A proline in a loop of the target, with the binder's light-chain tyrosine and tryptophan both resting against it, is the landmark of this site. The target is a cupin domain-containing protein from Bacillota, possibly a single domain of it, and the binder is an antibody Fv. All structures and binding outcomes here are computational estimates, and none has been measured.

Target sequence: MRSLFMNSYCSSILFDHGPNPFTINLRNAASHNCNSCTTLWSGSSLELKLLNILPWKTTGWKQHPETDQIIRIECGTALLILASKKCHPNSQKTLHNGDAVFIPAGTWYNLKNISKCPLKLSLVQISSNNFKN

Starting binder: VH: DVQLQESGPSLVKPSQTLSLTCSVTGDPFVDDTLSWIRKFPGNRLEYMGFVQQNNKAYYNPSLKSRISITRDTSKNQYYLDLNSVTTEDTATYYCANGNLYYWGQGTLVTVSA VL: DIVLTQSPATLSVTPGNSVSLSCRASQSVSNGLHWYQQKSHESPRLLIKYASTRMSGIPSRFSGSGSGTDFTLSINSVETEDFGMYFCQQKWQYPYTFGGGTKLEIK

A model of the two together, with the target as the first chain:
Amino acid sequence: MRSLFMNSYCSSILFDHGPNPFTINLRNAASHNCNSCTTLWSGSSLELKLLNILPWKTTGWKQHPETDQIIRIECGTALLILASKKCHPNSQKTLHNGDAVFIPAGTWYNLKNISKCPLKLSLVQISSNNFKN
Amino acid sequence: DVQLQESGPSLVKPSQTLSLTCSVTGDPFVDDTLSWIRKFPGNRLEYMGFVQQNNKAYYNPSLKSRISITRDTSKNQYYLDLNSVTTEDTATYYCANGNLYYWGQGTLVTVSA
Amino acid sequence: DIVLTQSPATLSVTPGNSVSLSCRASQSVSNGLHWYQQKSHESPRLLIKYASTRMSGIPSRFSGSGSGTDFTLSINSVETEDFGMYFCQQKWQYPYTFGGGTKLEIK
Repeated sequence: MRSLFMNSYCSSILFDHGPNPFTINLRNAASHNCNSCTTLWSGSSLELKLLNILPWKTTGWKQHPETDQIIRIECGTALLILASKKCHPNSQKTLHNGDAVFIPAGTWYNLKNISKCPLKLSLVQISSNNFKN
Repeated sequence: DVQLQESGPSLVKPSQTLSLTCSVTGDPFVDDTLSWIRKFPGNRLEYMGFVQQNNKAYYNPSLKSRISITRDTSKNQYYLDLNSVTTEDTATYYCANGNLYYWGQGTLVTVSA
Repeated sequence: DIVLTQSPATLSVTPGNSVSLSCRASQSVSNGLHWYQQKSHESPRLLIKYASTRMSGIPSRFSGSGSGTDFTLSINSVETEDFGMYFCQQKWQYPYTFGGGTKLEIK
């Protein structure tokens, strides 16, 4: 809370507030995140990250074989591209503020910023080391 | 997979600047925060600080006047500079990701005349 | 800074016996306490995160317990590959801090 009100836009160090109990407005936090990927809160079971995709850039192809994810558009316009096999897209959809994407384990996706403004996202996932094995 | 590798000189003279590089490869959704940690003779570990993609850094107050942690704009390399070193800075230096789950192999730096 | 005190400094054990390693924090860190193993010539390896959550690939003979200020790493039926250094680390406030370590050695 304090760091979002005391410093100028993008000048703050955003740090991992977990595992402390913590409240924040995700749209405001995401808007102030200028890093490509910032962990905002992590705990024993899950973590929340803020993503910032520059104009016309993409996440690239991603796949998490053992982890489900939720990605929410906090600000901006995105093209979601889905595939069952890397680089072989089989569906796509344009997403706007407030839209959420539920991505099951093993699904390939690529999320592209299709606007001139930064694309601000929040992402919730199971902590990265809980399901390897 | 995330892989981290430290590199730099193994011997530095007192009063000089210790400069190390961390090369990072792997999953692009890994936290963009890169930390430096050192282990002194006698097994004492000290968290030195971190840097984020935007080159904003946090420094352990014990080192604040002497330390600089920066990132290459290419996003592949991170740097540690420690100024005005003494023999008390002899340690094994590690880079690690922001939550300290993945560590490099470490590099021993000896500060000696 | 939060000071973590590990005890004992050295623990000698015959393989097959069980041991417990202690980490005490100078103030509450809730469950924000990690345990690492470091063998000779290796980097630290995270064993237990958030006091009790075992990392993937870590044998079930390792377990963690505690919250607040008092934490324990337990190794049930120590094996020869377990000898080395063990460190606790708090993830509650910056700067992160580490305990002084416990050396687990063969008796």

Binder residues carry H: for the heavy chain or L: for the light chain, and target residues have no prefix. Numbering runs sequentially along each chain and follows no antibody scheme. Each candidate is built on the incumbent, the best design so far, and compared with it.

At the outset, the light chain meets the target around that proline, Pro19, where L:Lys91 also forms a salt bridge with Asp16. CDR-H1 reaches the strand residues Cys37, Thr39 and Leu51, while CDR-H2 lies against the loops around Ile13 and Asn35.

The first candidate is L:G32P + L:S56D. L:Gly32 in CDR-L1 grazes Pro19, and L:Ser56 in CDR-L2 grazes Asn129. With these swaps in place, the target is predicted to be engaged far worse than by the incumbent. No reliable pose emerges, so there are no new contacts to read. Proline may constrain a loop that needs glycine's freedom, though the added charge could also be responsible.

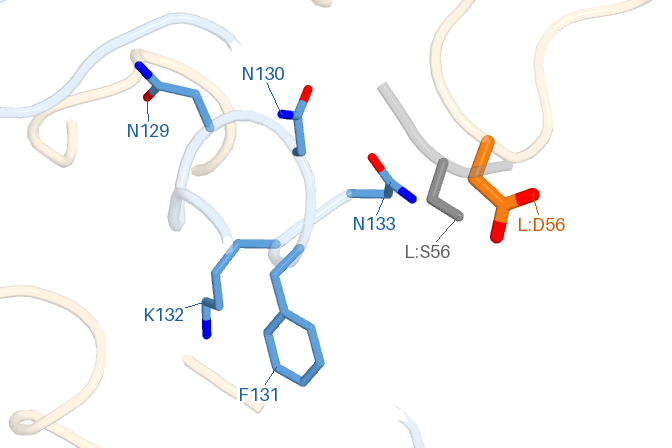
L:S56D near Asn129 and Asn130, with the old side chain in gray, the new one in orange and target residues in blue. Each close-up shows one of several predicted models, with close polar atoms joined by dashes; the discussion ignores those that don't recur across predictions.

L:G32K + L:T53I changes the same glycine beside Pro19, along with L:Thr53 in CDR-L2, which lightly touches Ser44 and Asn130. The predicted effect is a severe impairment, and the binder cannot be placed with confidence. Both candidates that replace L:Gly32 fare badly, which suggests little room beside Pro19, but each carries a second swap that clouds the inference.

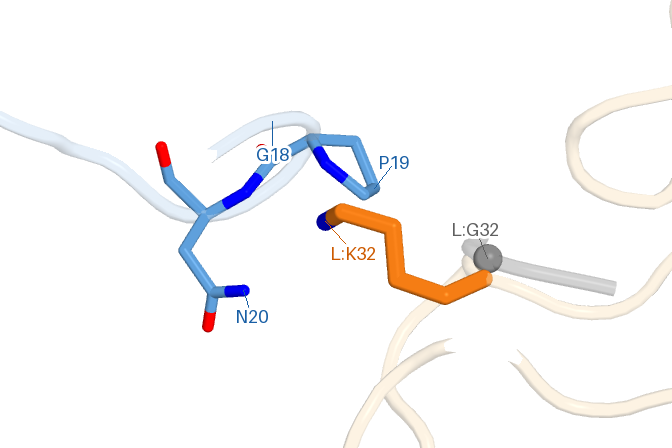
L:G32K laid onto the earlier pose, beside Gly18, Pro19 and Asn20.

L:Y50H alters a CDR-L2 tyrosine that lies against Pro19, Gly43 and Ser44 and hydrogen-bonds to the Ser42 backbone. The substitution sharply reduces predicted affinity, leaving no dependable model of the complex. Histidine is aromatic too, but shorter and more polar. It probably cannot both cover the proline and reach the backbone as tyrosine does.

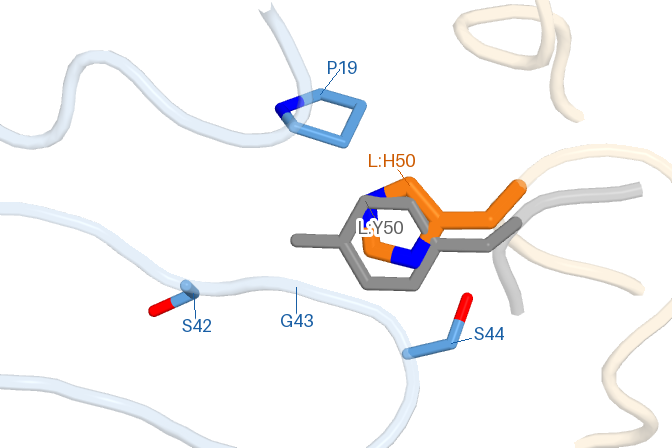
L:Y50H with Pro19, Ser42, Gly43 and Ser44.

Next comes H:F29L + H:Y58Q. H:Phe29 in CDR-H1 rests on Leu51, Thr59 and Lys62 and makes a backbone hydrogen bond to Lys49, while H:Tyr58 in CDR-H2 just brushes Ile13. Relative to the incumbent, predicted binding improves, and both swaps are carried forward. H:Leu29 keeps Leu51 and Lys62, and H:Gln58 lightly touches Phe15. Elsewhere, H:Phe50 loses its packing on Ile13 and L:Tyr94 its packing on Phe15. These mostly thinner contacts do not explain the gain, and neither swap can be credited alone.

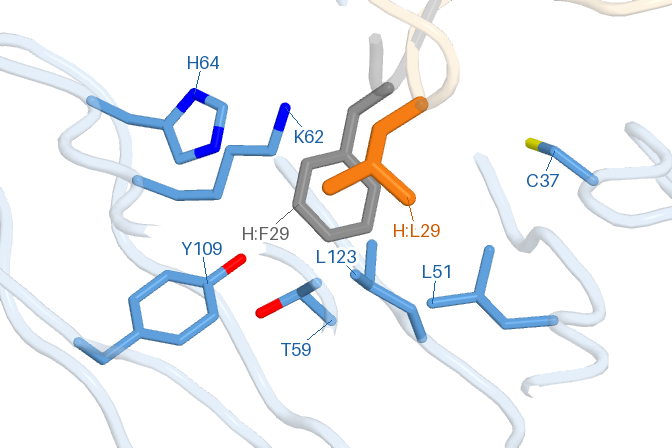
H:F29L among Cys37, Leu51, Thr59 and Lys62.

H:L29G + H:D32A trims two CDR-H1 side chains: the leucine on Leu51 and Lys62, and an aspartate that now only skims Ser36 and Cys37. With this pair in place, modelled engagement is much weaker, and no trustworthy pose is found. Glycine leaves nothing to cover Leu51 and loosens the loop, while alanine removes a polar group. Either could account for the loss.

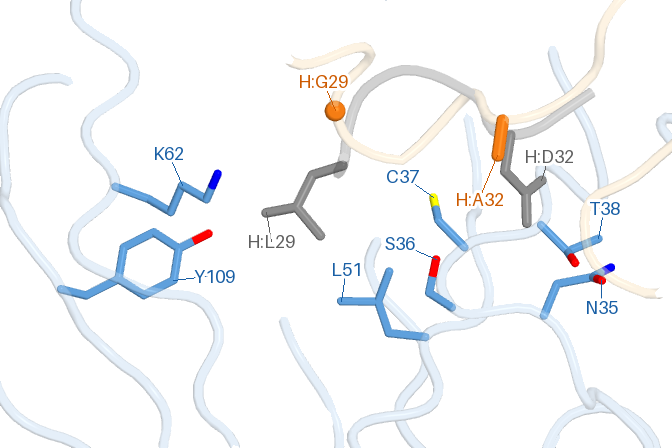
H:L29G + H:D32A laid onto the earlier pose, near Ser36, Cys37, Leu51 and Lys62.

In H:Q52V + L:K49H, both original residues hydrogen-bond to target backbone, H:Gln52 of CDR-H2 at Leu14 and the framework residue L:Lys49 at Ser128. The computed verdict is a probable impairment, and a large one. The placement becomes uncertain. Valine cannot make a side-chain hydrogen bond and histidine lacks lysine's reach, so both links may be gone, though their shares cannot be separated.

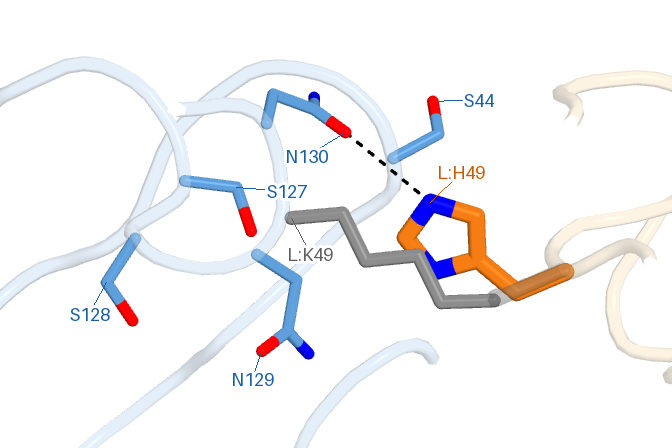
L:K49H near Ser127, Ser128 and Asn130.

H:D32H + L:Y96W enlarges two residues that make only glancing contact, H:Asp32 with Ser36 and Cys37, and L:Tyr96 of CDR-L3 with Asp16. The substitutions are expected to reduce affinity greatly, and the model settles on no convincing pose. Light contact need not mean spare room, and either larger ring may crowd the target or its own neighbors.

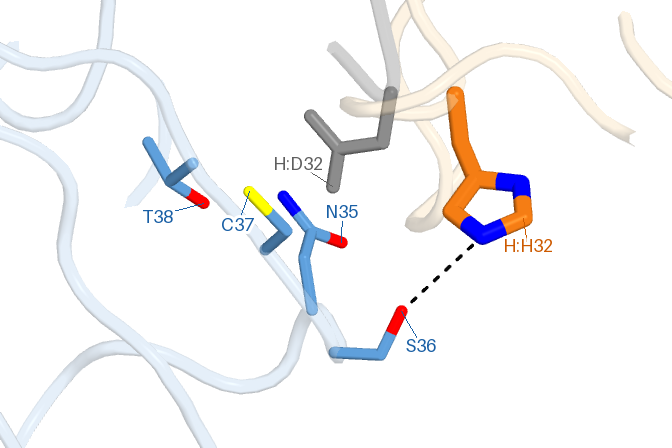
H:D32H beside Asn35, Ser36, Cys37 and Thr38.

H:L29F + H:D32N restores phenylalanine where leucine meets Leu51 and Lys62, and turns the aspartate near Ser36 and Cys37 into its amide. Predicted binding stays about the same, so the incumbent remains. H:Phe29 adds Thr59, and H:Asn32 makes a backbone-to-backbone hydrogen bond with Cys37. Hydrogen bonds also appear from the H:Gln53 backbone to Asn35 and from L:Tyr50 to Ser42, without a net benefit. In this pairing at least, H:32 seems able to give up its charge while keeping its size and polarity.

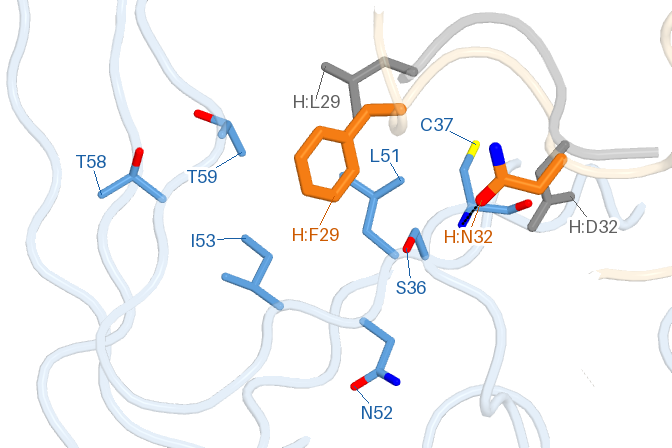
H:L29F + H:D32N with Ser36, Cys37, Leu51, Ile53 and Thr59.

L:K49T changes only the framework lysine that bonds to the Ser128 backbone. With threonine in place, the target is predicted to be engaged far less well, and no credible complex results. Threonine, like histidine earlier, is shorter than lysine and lacks its dependable positive charge. Reach, charge or both appear to matter here, even outside the CDRs.

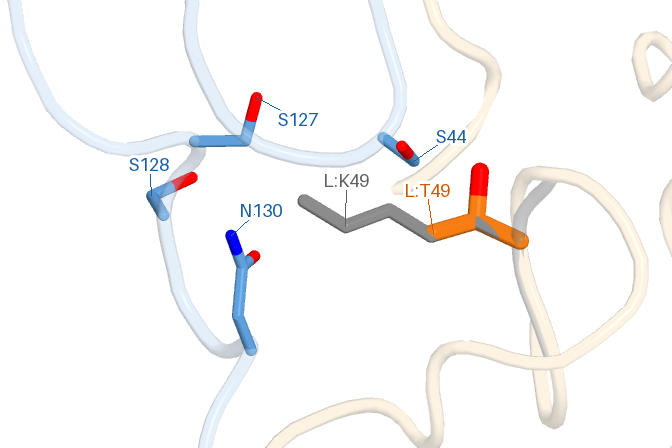
L:K49T laid onto the earlier pose, near Ser44, Ser127, Ser128 and Asn130.

H:D31L replaces a CDR-H1 aspartate that makes slight contact with Thr39 in the incumbent. The forecast is a major impairment, with the pose left unresolved. So faint a contact hardly explains this. The aspartate does hydrogen-bond to Thr39 in the starting design, however, so leucine may be putting a nonpolar group where a polar partner is needed.

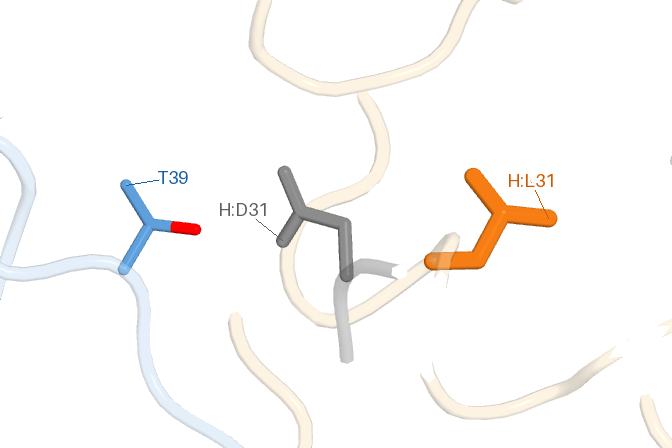
H:D31L next to Thr39.

H:D32F puts an aromatic ring in place of the aspartate that skims Ser36 and Cys37. The substitution steeply lowers predicted affinity, and the binder finds no well-defined position. Alanine, histidine and phenylalanine at H:32 all appear in poorly rated candidates, and asparagine in a neutral one. A compact polar side chain probably suits this spot, although only phenylalanine is tested alone.

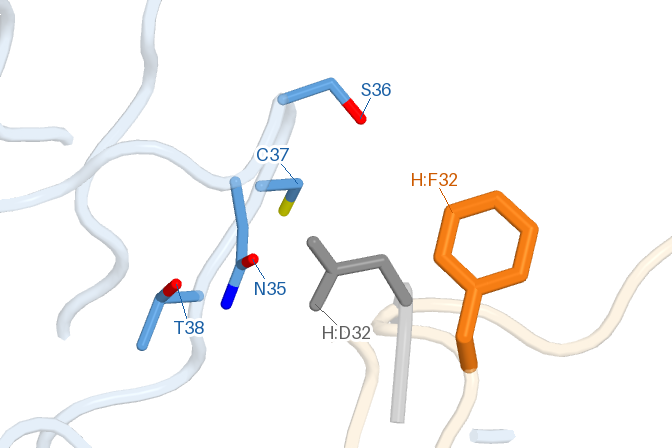
H:D32F beside Asn35, Ser36, Cys37 and Thr38.

H:Q52F exchanges the glutamine bonded to the Leu14 backbone for phenylalanine. Relative to the incumbent, modelled binding improves, and this candidate takes over. The pose shifts, and the ring settles against Cys10, Ser11, Cys34 and Asn35. H:Pro28 gains contact with Thr59, and H:Asp31 and H:Asp32 hydrogen-bond to the backbones of Thr39 and Ser36, while H:Asn54 loses its backbone bond to Asn35. A broad ring spanning two target loops, together with a better-seated CDR-H1, seems to outweigh the lost hydrogen bonds. Valine would offer much less surface for this.

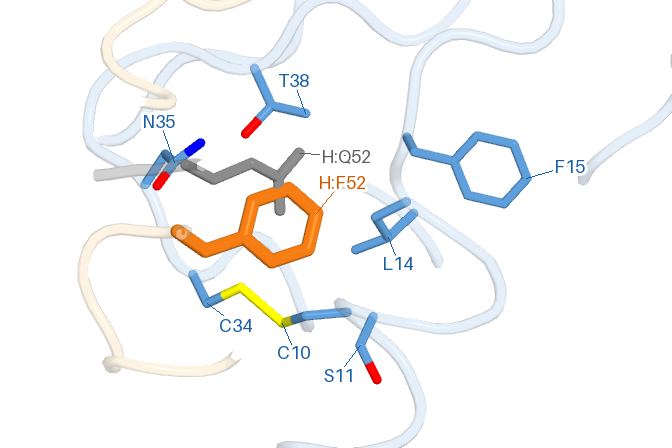
H:Q52F among Cys10, Ser11, Leu14, Phe15, Cys34 and Asn35.

H:L29F + H:N54A follows. H:Leu29 currently lies on Leu51 and Lys62, with a backbone hydrogen bond to Lys49, and H:Asn54 in CDR-H2 bonds to Asn7 and rests on Cys34. With these swaps in place, the target is predicted to be engaged better, and the candidate becomes the incumbent.

The pose moves again. H:Phe29 now nestles against Ser36, Cys37, Leu51, Ile53 and Thr59, while H:Ala54 only brushes Cys10 and Asn35. H:Phe50 picks up Phe15, H:Phe52 picks up Ser12 and H:Gln53 picks up Leu14. In exchange, H:Pro28 leaves Thr59, and the bonds from H:Asp31 to the Thr39 backbone and from H:Asp32 to Ser36 are lost. The smaller alanine may let the loops reseat so that the ring fills a largely hydrophobic patch. Neither swap is isolated, and phenylalanine at H:29 brought no net gain earlier, so its value probably depends on context.

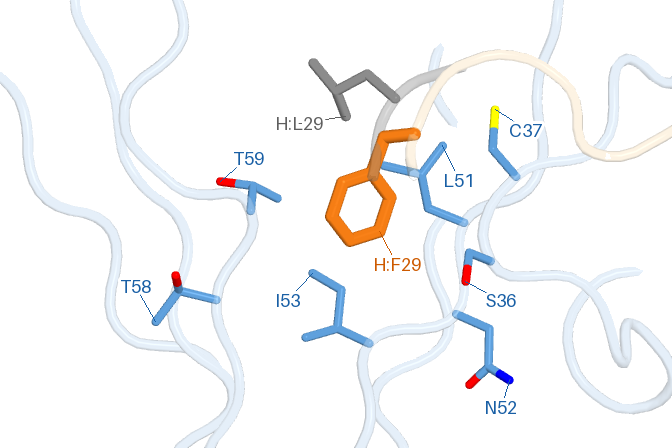
H:L29F with Ser36, Cys37, Leu51, Ile53 and Thr59.

In L:T53Q + L:W92H, the threonine hydrogen-bonds to the Ser44 backbone, and the CDR-L3 tryptophan covers Pro19 and Asn20 while its backbone bonds to Asn20. The prediction is a probable impairment, and the incumbent stays. L:Gln53 and L:His92 preserve those hydrogen bonds, but the packing on Pro19 and Asn20 disappears. Farther away, H:Phe29 trades Ser36 and Cys37 for Lys62, H:Tyr101 loses its bond to Glu47, and new bonds join H:Asp31 to the Thr39 backbone and H:Gln53 to Thr38. Losing tryptophan's broad face is a plausible cause, though the glutamine may contribute.

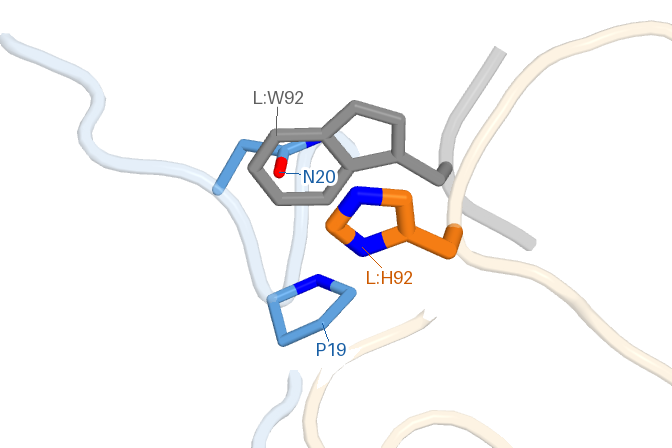
L:W92H beside Pro19 and Asn20.

H:D31Y + H:F52L changes an aspartate that now contacts Thr38 and hydrogen-bonds to Thr39, and the phenylalanine lying on Ser12 and Phe15. The substitutions reduce predicted affinity drastically, and no pose can be trusted. Tyrosine may be too bulky for the aspartate's place, and leucine lacks the flat aromatic face of phenylalanine. Either or both could be at fault.

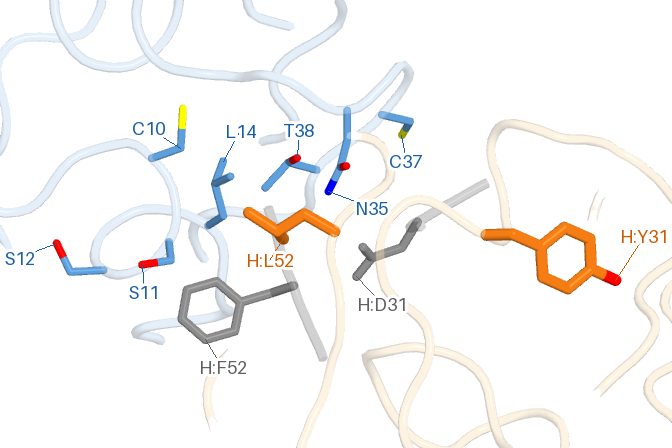
H:D31Y + H:F52L near Ser12, Leu14, Asn35, Cys37 and Thr38.

The best design overall is the one produced by H:L29F + H:N54A. Because H:29 returns to phenylalanine, it differs from the start only by H:Q52F + H:N54A + H:Y58Q, all in CDR-H2. It is predicted to bind far better than the start, and its interface is modelled with confidence.

Final binder: VH: DVQLQESGPSLVKPSQTLSLTCSVTGDPFVDDTLSWIRKFPGNRLEYMGFVFQANKAQYNPSLKSRISITRDTSKNQYYLDLNSVTTEDTATYYCANGNLYYWGQGTLVTVSA VL: DIVLTQSPATLSVTPGNSVSLSCRASQSVSNGLHWYQQKSHESPRLLIKYASTRMSGIPSRFSGSGSGTDFTLSINSVETEDFGMYFCQQKWQYPYTFGGGTKLEIK

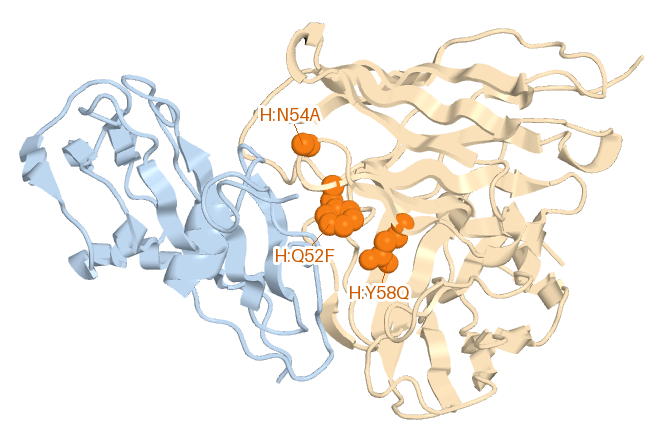
The whole final complex, with the target in pale blue, the binder in pale orange and side chains that differ from the start as orange spheres.

For this target, the predictions favor aromatic rings supported by well-placed polar groups. Around Pro19, they favor tyrosine at L:50 and, less certainly, tryptophan at L:92. On the heavy chain, they favor phenylalanine at H:52 against Ser12 and Phe15, and a substantial hydrophobic side chain at H:29 against Leu51, with phenylalanine fitting the final pose. Alanine at H:54 and glutamine at H:58 accompany gains but are never tested alone.

The favored polar residues are aspartate at H:31 for Thr39, aspartate or perhaps asparagine at H:32 beside Ser36 and Cys37, and lysine at L:49, which in the final model forms a salt bridge with Glu47 and bonds to Ser127. The salt bridges from L:Lys91 to Asp16 and from H:Asp27 to Lys62 also support that model, though no swap probes them. The predictions argue against bulky or greasy side chains at H:31 and H:32, against shortening L:Lys49 or L:Tyr50, and, on the weaker evidence of paired swaps, against replacing L:Gly32 or shrinking H:Phe52.